Student: Which surface does this minibinder cover on its target, an SCP2 domain-containing protein from Akanthomyces muscarius?

Target sequence: MSSQNTDQADSSQALKCVESRLANEEDRTALISRINAVIAFNIGSESWSVDLKQTGTISKPASESRDMTITVSDEDFMKIHNKKLNAQMAGMQGKLKFDPKDMGLLHKVAYLW

Starting binder: MSFEELRIEALTFLAEFAKQNLNDEELKIVKHMVKIVREIETYEELQQAYDIMRSYMEKLRERKEKQQ

This is the structural model for those sequences.
Amino acid sequence: MSSQNTDQADSSQALKCVESRLANEEDRTALISRINAVIAFNIGSESWSVDLKQTGTISKPASESRDMTITVSDEDFMKIHNKKLNAQMAGMQGKLKFDPKDMGLLHKVAYLW
Amino acid sequence: MSFEELRIEALTFLAEFAKQNLNDEELKIVKHMVKIVREIETYEELQQAYDIMRSYMEKLRERKEKQQ
Repeated sequence: MSSQNTDQADSSQALKCVESRLANEEDRTALISRINAVIAFNIGSESWSVDLKQTGTISKPASESRDMTITVSDEDFMKIHNKKLNAQMAGMQGKLKFDPKDMGLLHKVAYLW
Repeated sequence: MSFEELRIEALTFLAEFAKQNLNDEELKIVKHMVKIVREIETYEELQQAYDIMRSYMEKLRERKEKQQ
């Protein structure tokens, strides 16, 4: 008996984009070098983290050992990914939620998008 | 200019801009920006945030003038 639930609404495009970047060894190594942090993402109801400090791997559920937590809609993540929205501008507008003490790291996370 | 002088300048800019005819969503954004400006811990990050705020507010002013 096979599952009939291939819900597109449960699968964030953001997670797929990050997985794709991590699958390429050169991209993964560059991301670790440039960002050097564990970033937790809350995308809609979905939560996961990416270790760009050591392993270059995604954790679901999100790692408690995170350097930053970013909350953003999948739509806005994809706008940033497609260069239609600047991440720092989104943060200043409240579209992307983050701890202001992490503003410098938010700048670096732009390399991931 | 000192770090705290820059923070005061950015907060003053936001306070003066908030006196304009802003709708509820625009005012929420200004309040959010005030919170960020108060919590930033380095000069470089504050200068970057201030530059971004000025760019956003200029675009908003231009949009409102065209709607008259």

Tutor: It covers the target's helical stretch around Q88 to Q93, the loop running through F98 to K101, and the next helix at M103 and G104. All structures and binding effects here are computed and would need confirming by experiment.

Student: Does a candidate with the binder mutations M33->W and I36->W lose affinity?

Tutor: Yes, it is predicted to. In the binder's second helix, M33 rests against target M92, and I36 against M92, F98 and P100. The candidate has no reliable bound arrangement. Two large rings may overcrowd this patch, though neither can be blamed separately.

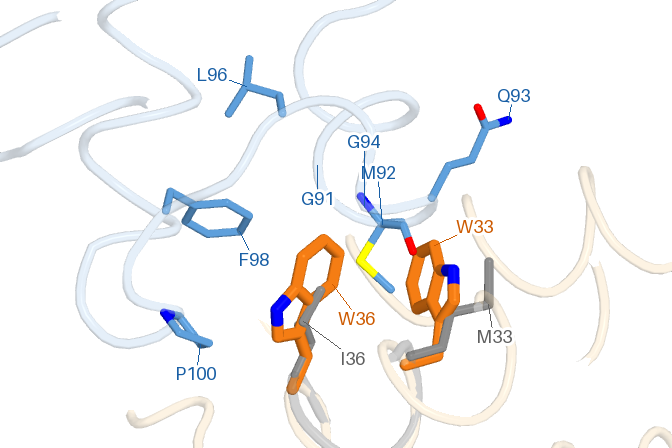
M33->W and I36->W are overlaid on the earlier pose near target M92, F98 and P100, with old side chains gray, new ones orange and target residues blue. These views use one predicted model apiece and draw its polar contacts as dashes; a bond that most other predictions lack is treated as absent in the text.

Student: If the parent sequence acquires I29->G and M33->W, which way would binding move?

Tutor: Downward, by prediction. I29, also in the second helix, normally touches target Q93, but the candidate finds no dependable placement. Glycine removes a side chain and can loosen a helix, while tryptophan adds bulk beside target M92. Either could be responsible.

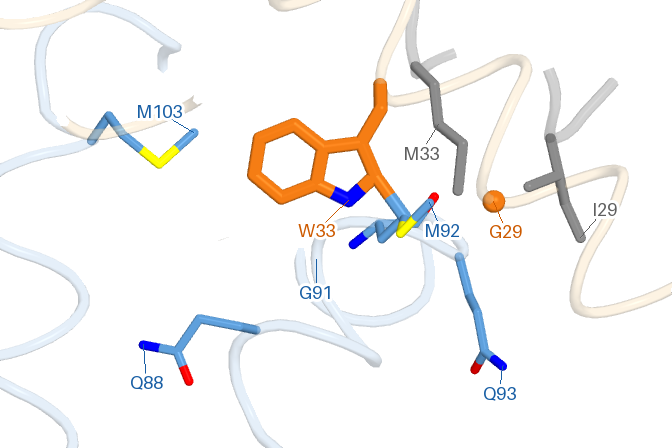
I29->G and M33->W are shown with target M92 and Q93.

Student: Describe how H32->W binds compared with the parent sequence.

Tutor: More weakly, in the model. Binder H32 hydrogen-bonds to the backbone of target G91 and lies against M92, Q93 and G94. With tryptophan the placement becomes uncertain, perhaps because the larger ring cannot fit so close to the target's backbone.

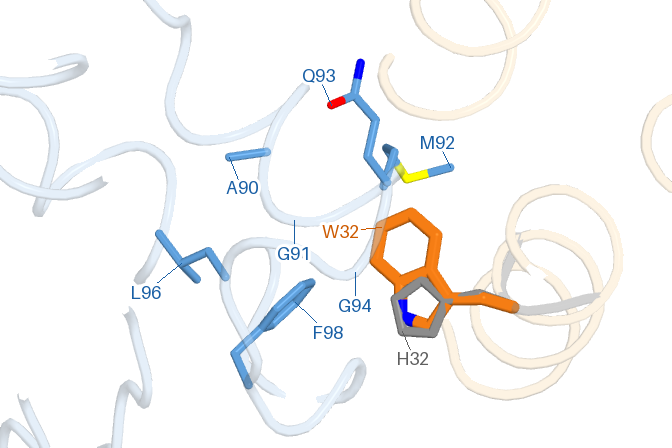
H32->W is overlaid on the earlier pose beside target G91 to G94.

Student: Should I expect E41->D with R61->L to leave binding intact, or change it?

Tutor: Expect it to stay about intact. Binder E41, in the loop between the second and third helices, leans on target K101; the shorter aspartate keeps the charge but only grazes it. Position 61, in the third helix, has no lasting target contact either way. The parent sequence stays.

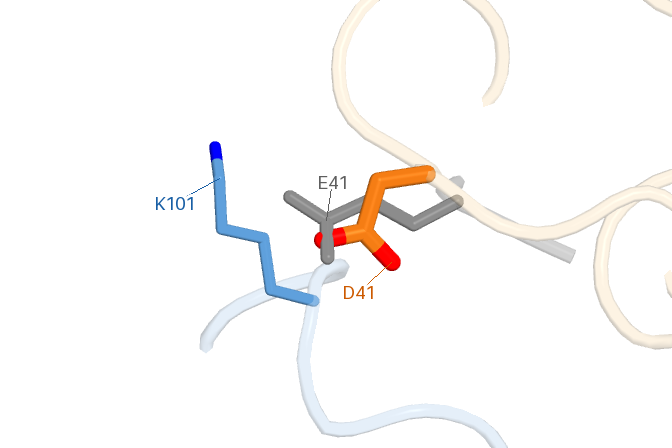
E41->D is shown with target K101.

Student: Tell me whether H32->Y affects binding.

Tutor: It seems to: predicted binding weakens. No trustworthy arrangement replaces the histidine's hydrogen bond to target G91. As with tryptophan, a larger aromatic side chain appears to suit this spot poorly.

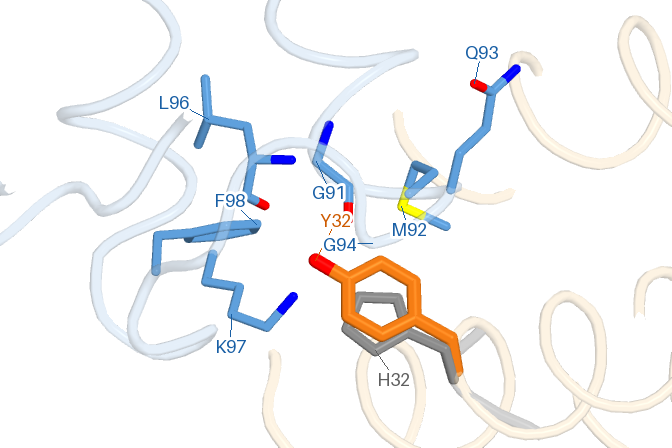
H32->Y is overlaid on the earlier pose near target G91 to G94.

Student: Does the candidate with K35->R and I52->L lose affinity?

Tutor: No, it gains predicted affinity and becomes the parent sequence. Position 35, in the second helix, makes no sustained target contact before or after. In the third helix, L52 meets target Q88, M89 and M92, just as isoleucine does. Leucine might fit better or favor the helix, but the contacts don't explain the gain, and either mutation could supply it.

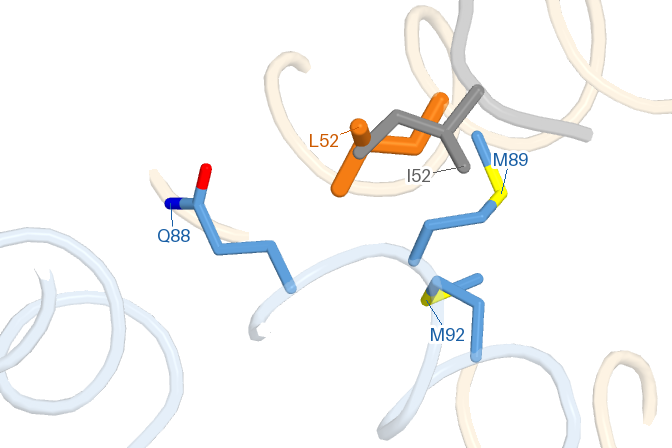
I52->L is shown with target Q88, M89 and M92.

Student: Suppose the parent sequence acquires E45->N. Where would binding go?

Tutor: Upward, the prediction says, so this is carried forward. In the binder's third helix, E45 touches target M103 and G104 and hydrogen-bonds to the G104 backbone. Asparagine keeps that bond and the M103 contact. A shorter, neutral side chain may be easier to bury there than a charged one.

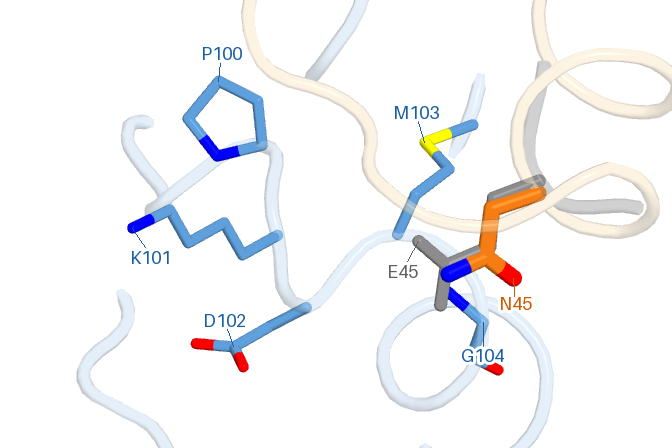
E45->N is shown with target M103 and G104.

Student: How does E41->K bind compared with the parent sequence?

Tutor: It is predicted to bind more weakly. In the current parent sequence, E41 forms a salt bridge with target K101. Lysine makes no stable contact, and binder I40 also loses its hold on target P100. Repulsion between the lysines plausibly shifts the loop away.

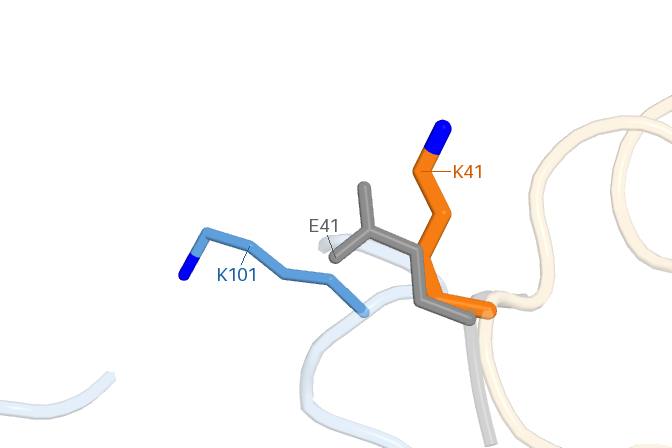
E41->K is shown with target K101.

Student: Should I expect I36->V to change binding?

Tutor: No, expect roughly the same binding. The smaller valine still reaches target M92 and P100 but not F98. The binder's I40 contact with P100 and E41 salt bridge with K101 also disappear, so those contacts appear dispensable here. The parent sequence keeps isoleucine.

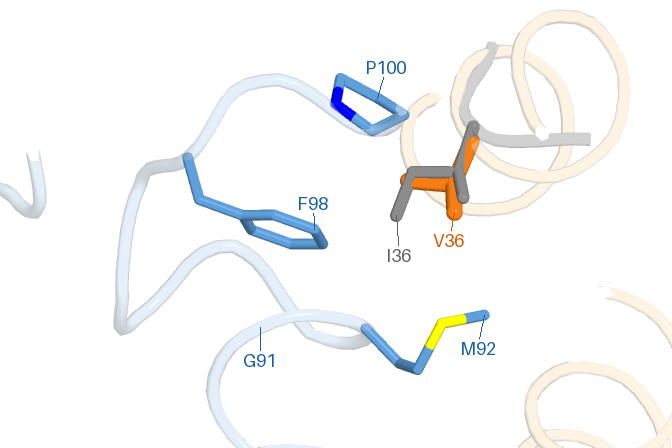
I36->V is shown with target M92, F98 and P100.

Student: Tell me whether I29->M has any effect.

Tutor: It seems to: modelled binding weakens sharply. Methionine sits against target Q93 just as isoleucine does, so the contacts leave this large loss unexplained. The shape of the compact, branched side chain may matter.

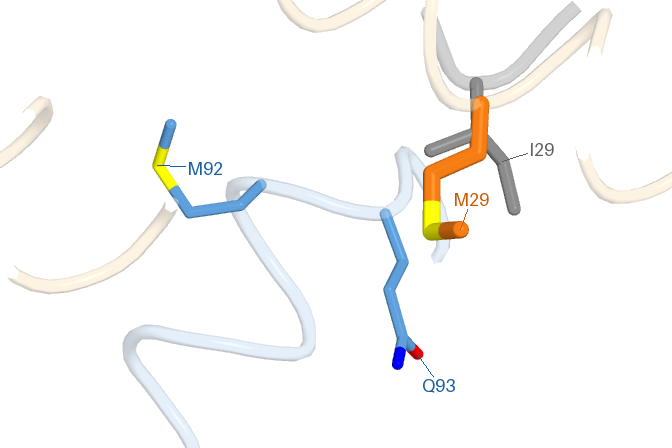
I29->M is shown with target M92 and Q93.

Student: Does the candidate with E39->D and L52->S lose affinity?

Tutor: Yes, the predicted loss is large, and no convincing complex emerges. Binder E39, in the second helix, touches target P100 near the similarly charged D99, and aspartate retains that charge. Serine removes the hydrophobic bulk that L52 sets against target Q88, M89 and M92. That is a plausible cause, but the mutations aren't separated.

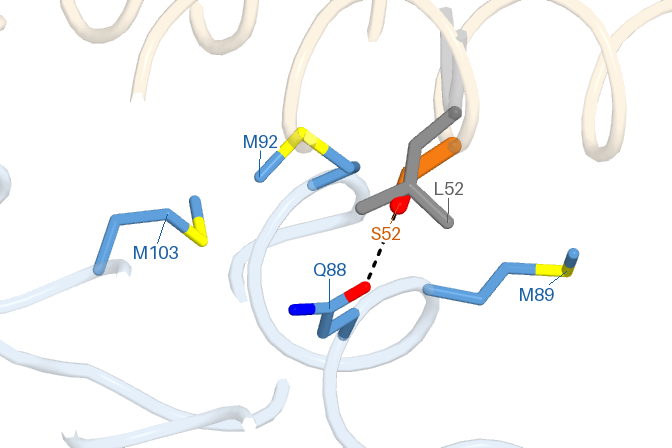
L52->S is shown with target Q88, M89 and M92.

Student: If the parent sequence acquires H32->N, which direction would binding take?

Tutor: Upward, as computed, making this the new parent sequence. Asparagine gives up the histidine's packing against target M92, Q93 and G94, but hydrogen-bonds to the backbone of M92 as well as G91. A small amide seems to match this exposed backbone better than any of the rings tried.

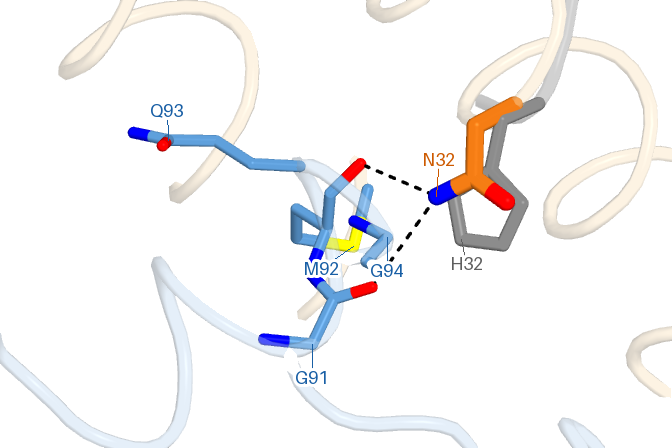
H32->N is shown with target G91 to G94.

Student: Describe how E41->M with A49->Y compares with the parent sequence.

Tutor: Its predicted binding is much weaker, with no reliable placement. Methionine cannot form the salt bridge from binder position 41 to target K101. A49, in the third helix, sits against target M92, where tyrosine may have no room. Either or both could account for the loss.

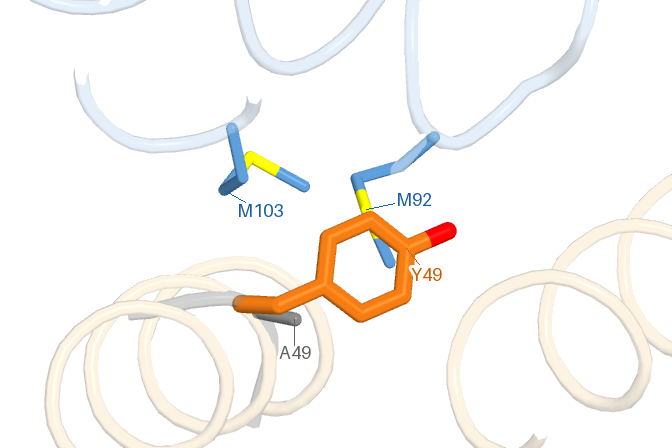
A49->Y is overlaid on the earlier pose with target M92 and M103.

Student: Would E41->D with M53->V leave binding intact, or change it?

Tutor: Change it, for the better by prediction, and both are carried forward. D41 still touches target K101, though without the salt bridge. In the third helix, M53 presses on target M92, whereas valine only brushes it. Trimming might give M92 room, and E41->D earlier comes with little change, but that candidate has a different background and partner mutation, so the credit stays open.

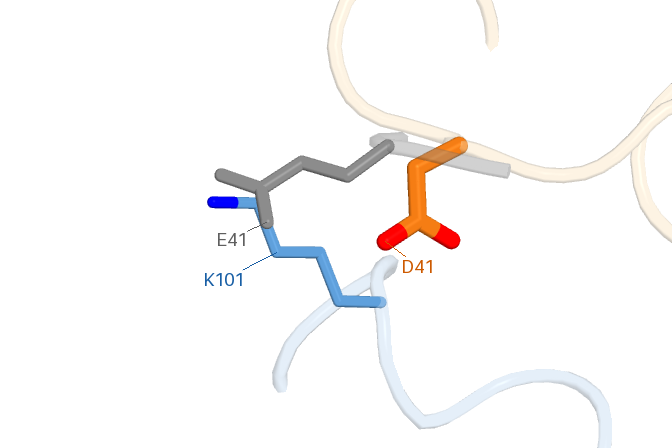
E41->D is shown with target K101.

Student: Tell me whether N32->K with I40->V affects binding.

Tutor: It appears to: predicted binding falls steeply. Lysine loses the asparagine's hydrogen bonds to the backbone of target G91 and M92 and merely touches G94. In the binder's loop, valine keeps the contact I40 makes with target P100. The lost bonds are the likelier cause, though valine may contribute.

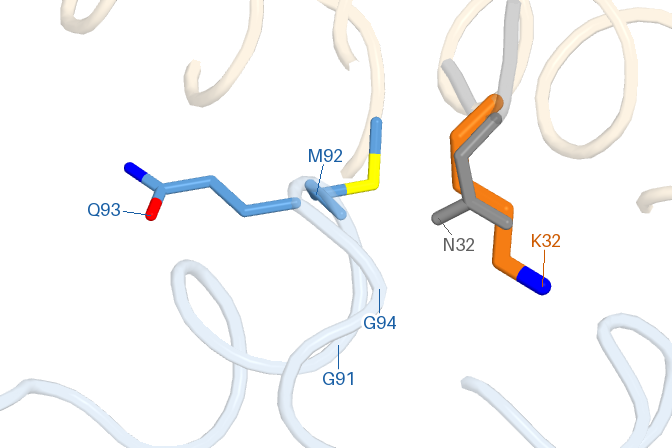
N32->K is shown with target G91 to G94.

Student: Does M33->S lose affinity?

Tutor: Yes, a great deal in the model. Serine trades the methionine's packing on target M92 for a hydrogen bond to its backbone, and binder L52 loses contact with target M89 and M92. The new bond apparently cannot replace hydrophobic packing that also helps seat the neighboring helix.

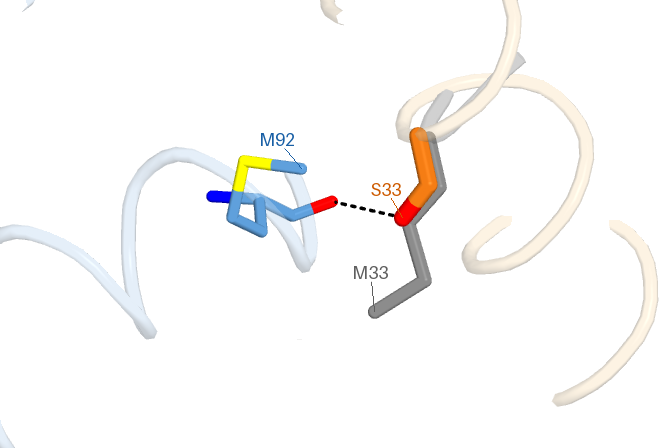
M33->S is shown with target M92.

Student: If the parent sequence acquires I8->T and E39->G, where would binding move?

Tutor: Probably nowhere; the prediction stays about flat, and neither is kept. Position 8, in the first helix, has no persistent target contact either way. Glycine at 39 removes the negative charge near target D99 but only skims P100 and K101. Less repulsion may offset less packing, or the position may matter little.

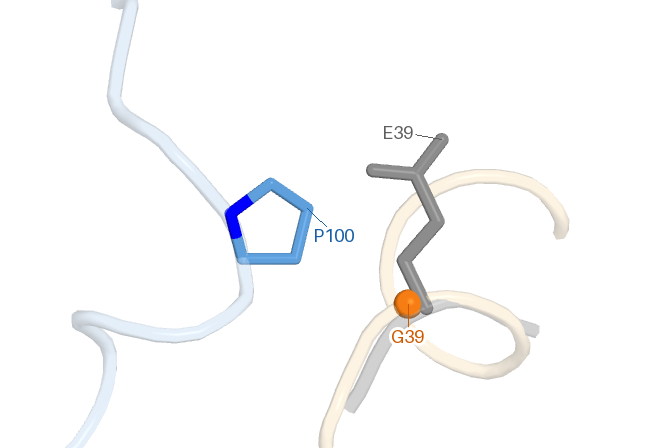
E39->G is shown with target P100.

Student: Which design is best overall?

Tutor: The one carrying H32->N, K35->R, E41->D, E45->N, I52->L and M53->V. It is predicted to bind far better than the starting binder, with a confidently modelled interface.

Final binder: MSFEELRIEALTFLAEFAKQNLNDEELKIVKNMVRIVREIDTYENLQQAYDLVRSYMEKLRERKEKQQ

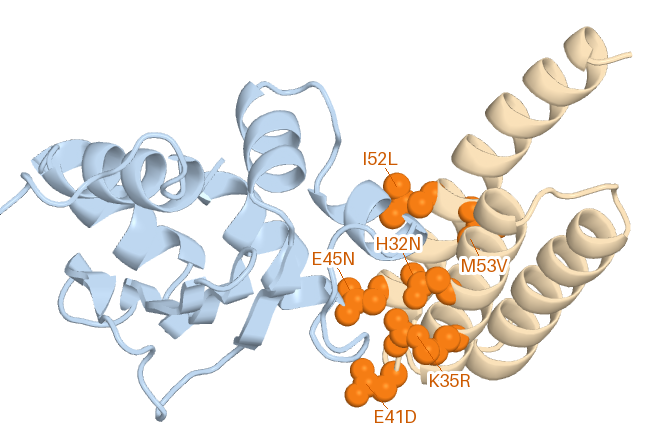
The whole final complex shows the target in pale blue and the binder in pale orange, with side chains that differ from the start as orange spheres.

Student: So what does this target want from a binder?

Tutor: The predictions favor a hydrophobic cradle around target M92, formed by binder M33, I36, A49 and L52, with Y56 against target M89 and Q93. Binder position 36 tolerates valine, while 29 prefers isoleucine to methionine beside Q93. At the edges, they favor small neutral amides: binder N32 bonding to the backbone of target G91 and M92, and N45 beside target M103. An acidic residue at binder position 41 suits target K101, though a salt bridge seems optional, and position 39 appears forgiving.

They disfavor larger aromatics at binder position 32, serine at 33 and lysine at 41. With less certainty, because the mutations come in pairs, they also discourage bulky rings at 33, 36 and 49, glycine at 29, lysine at 32 and serine at 52.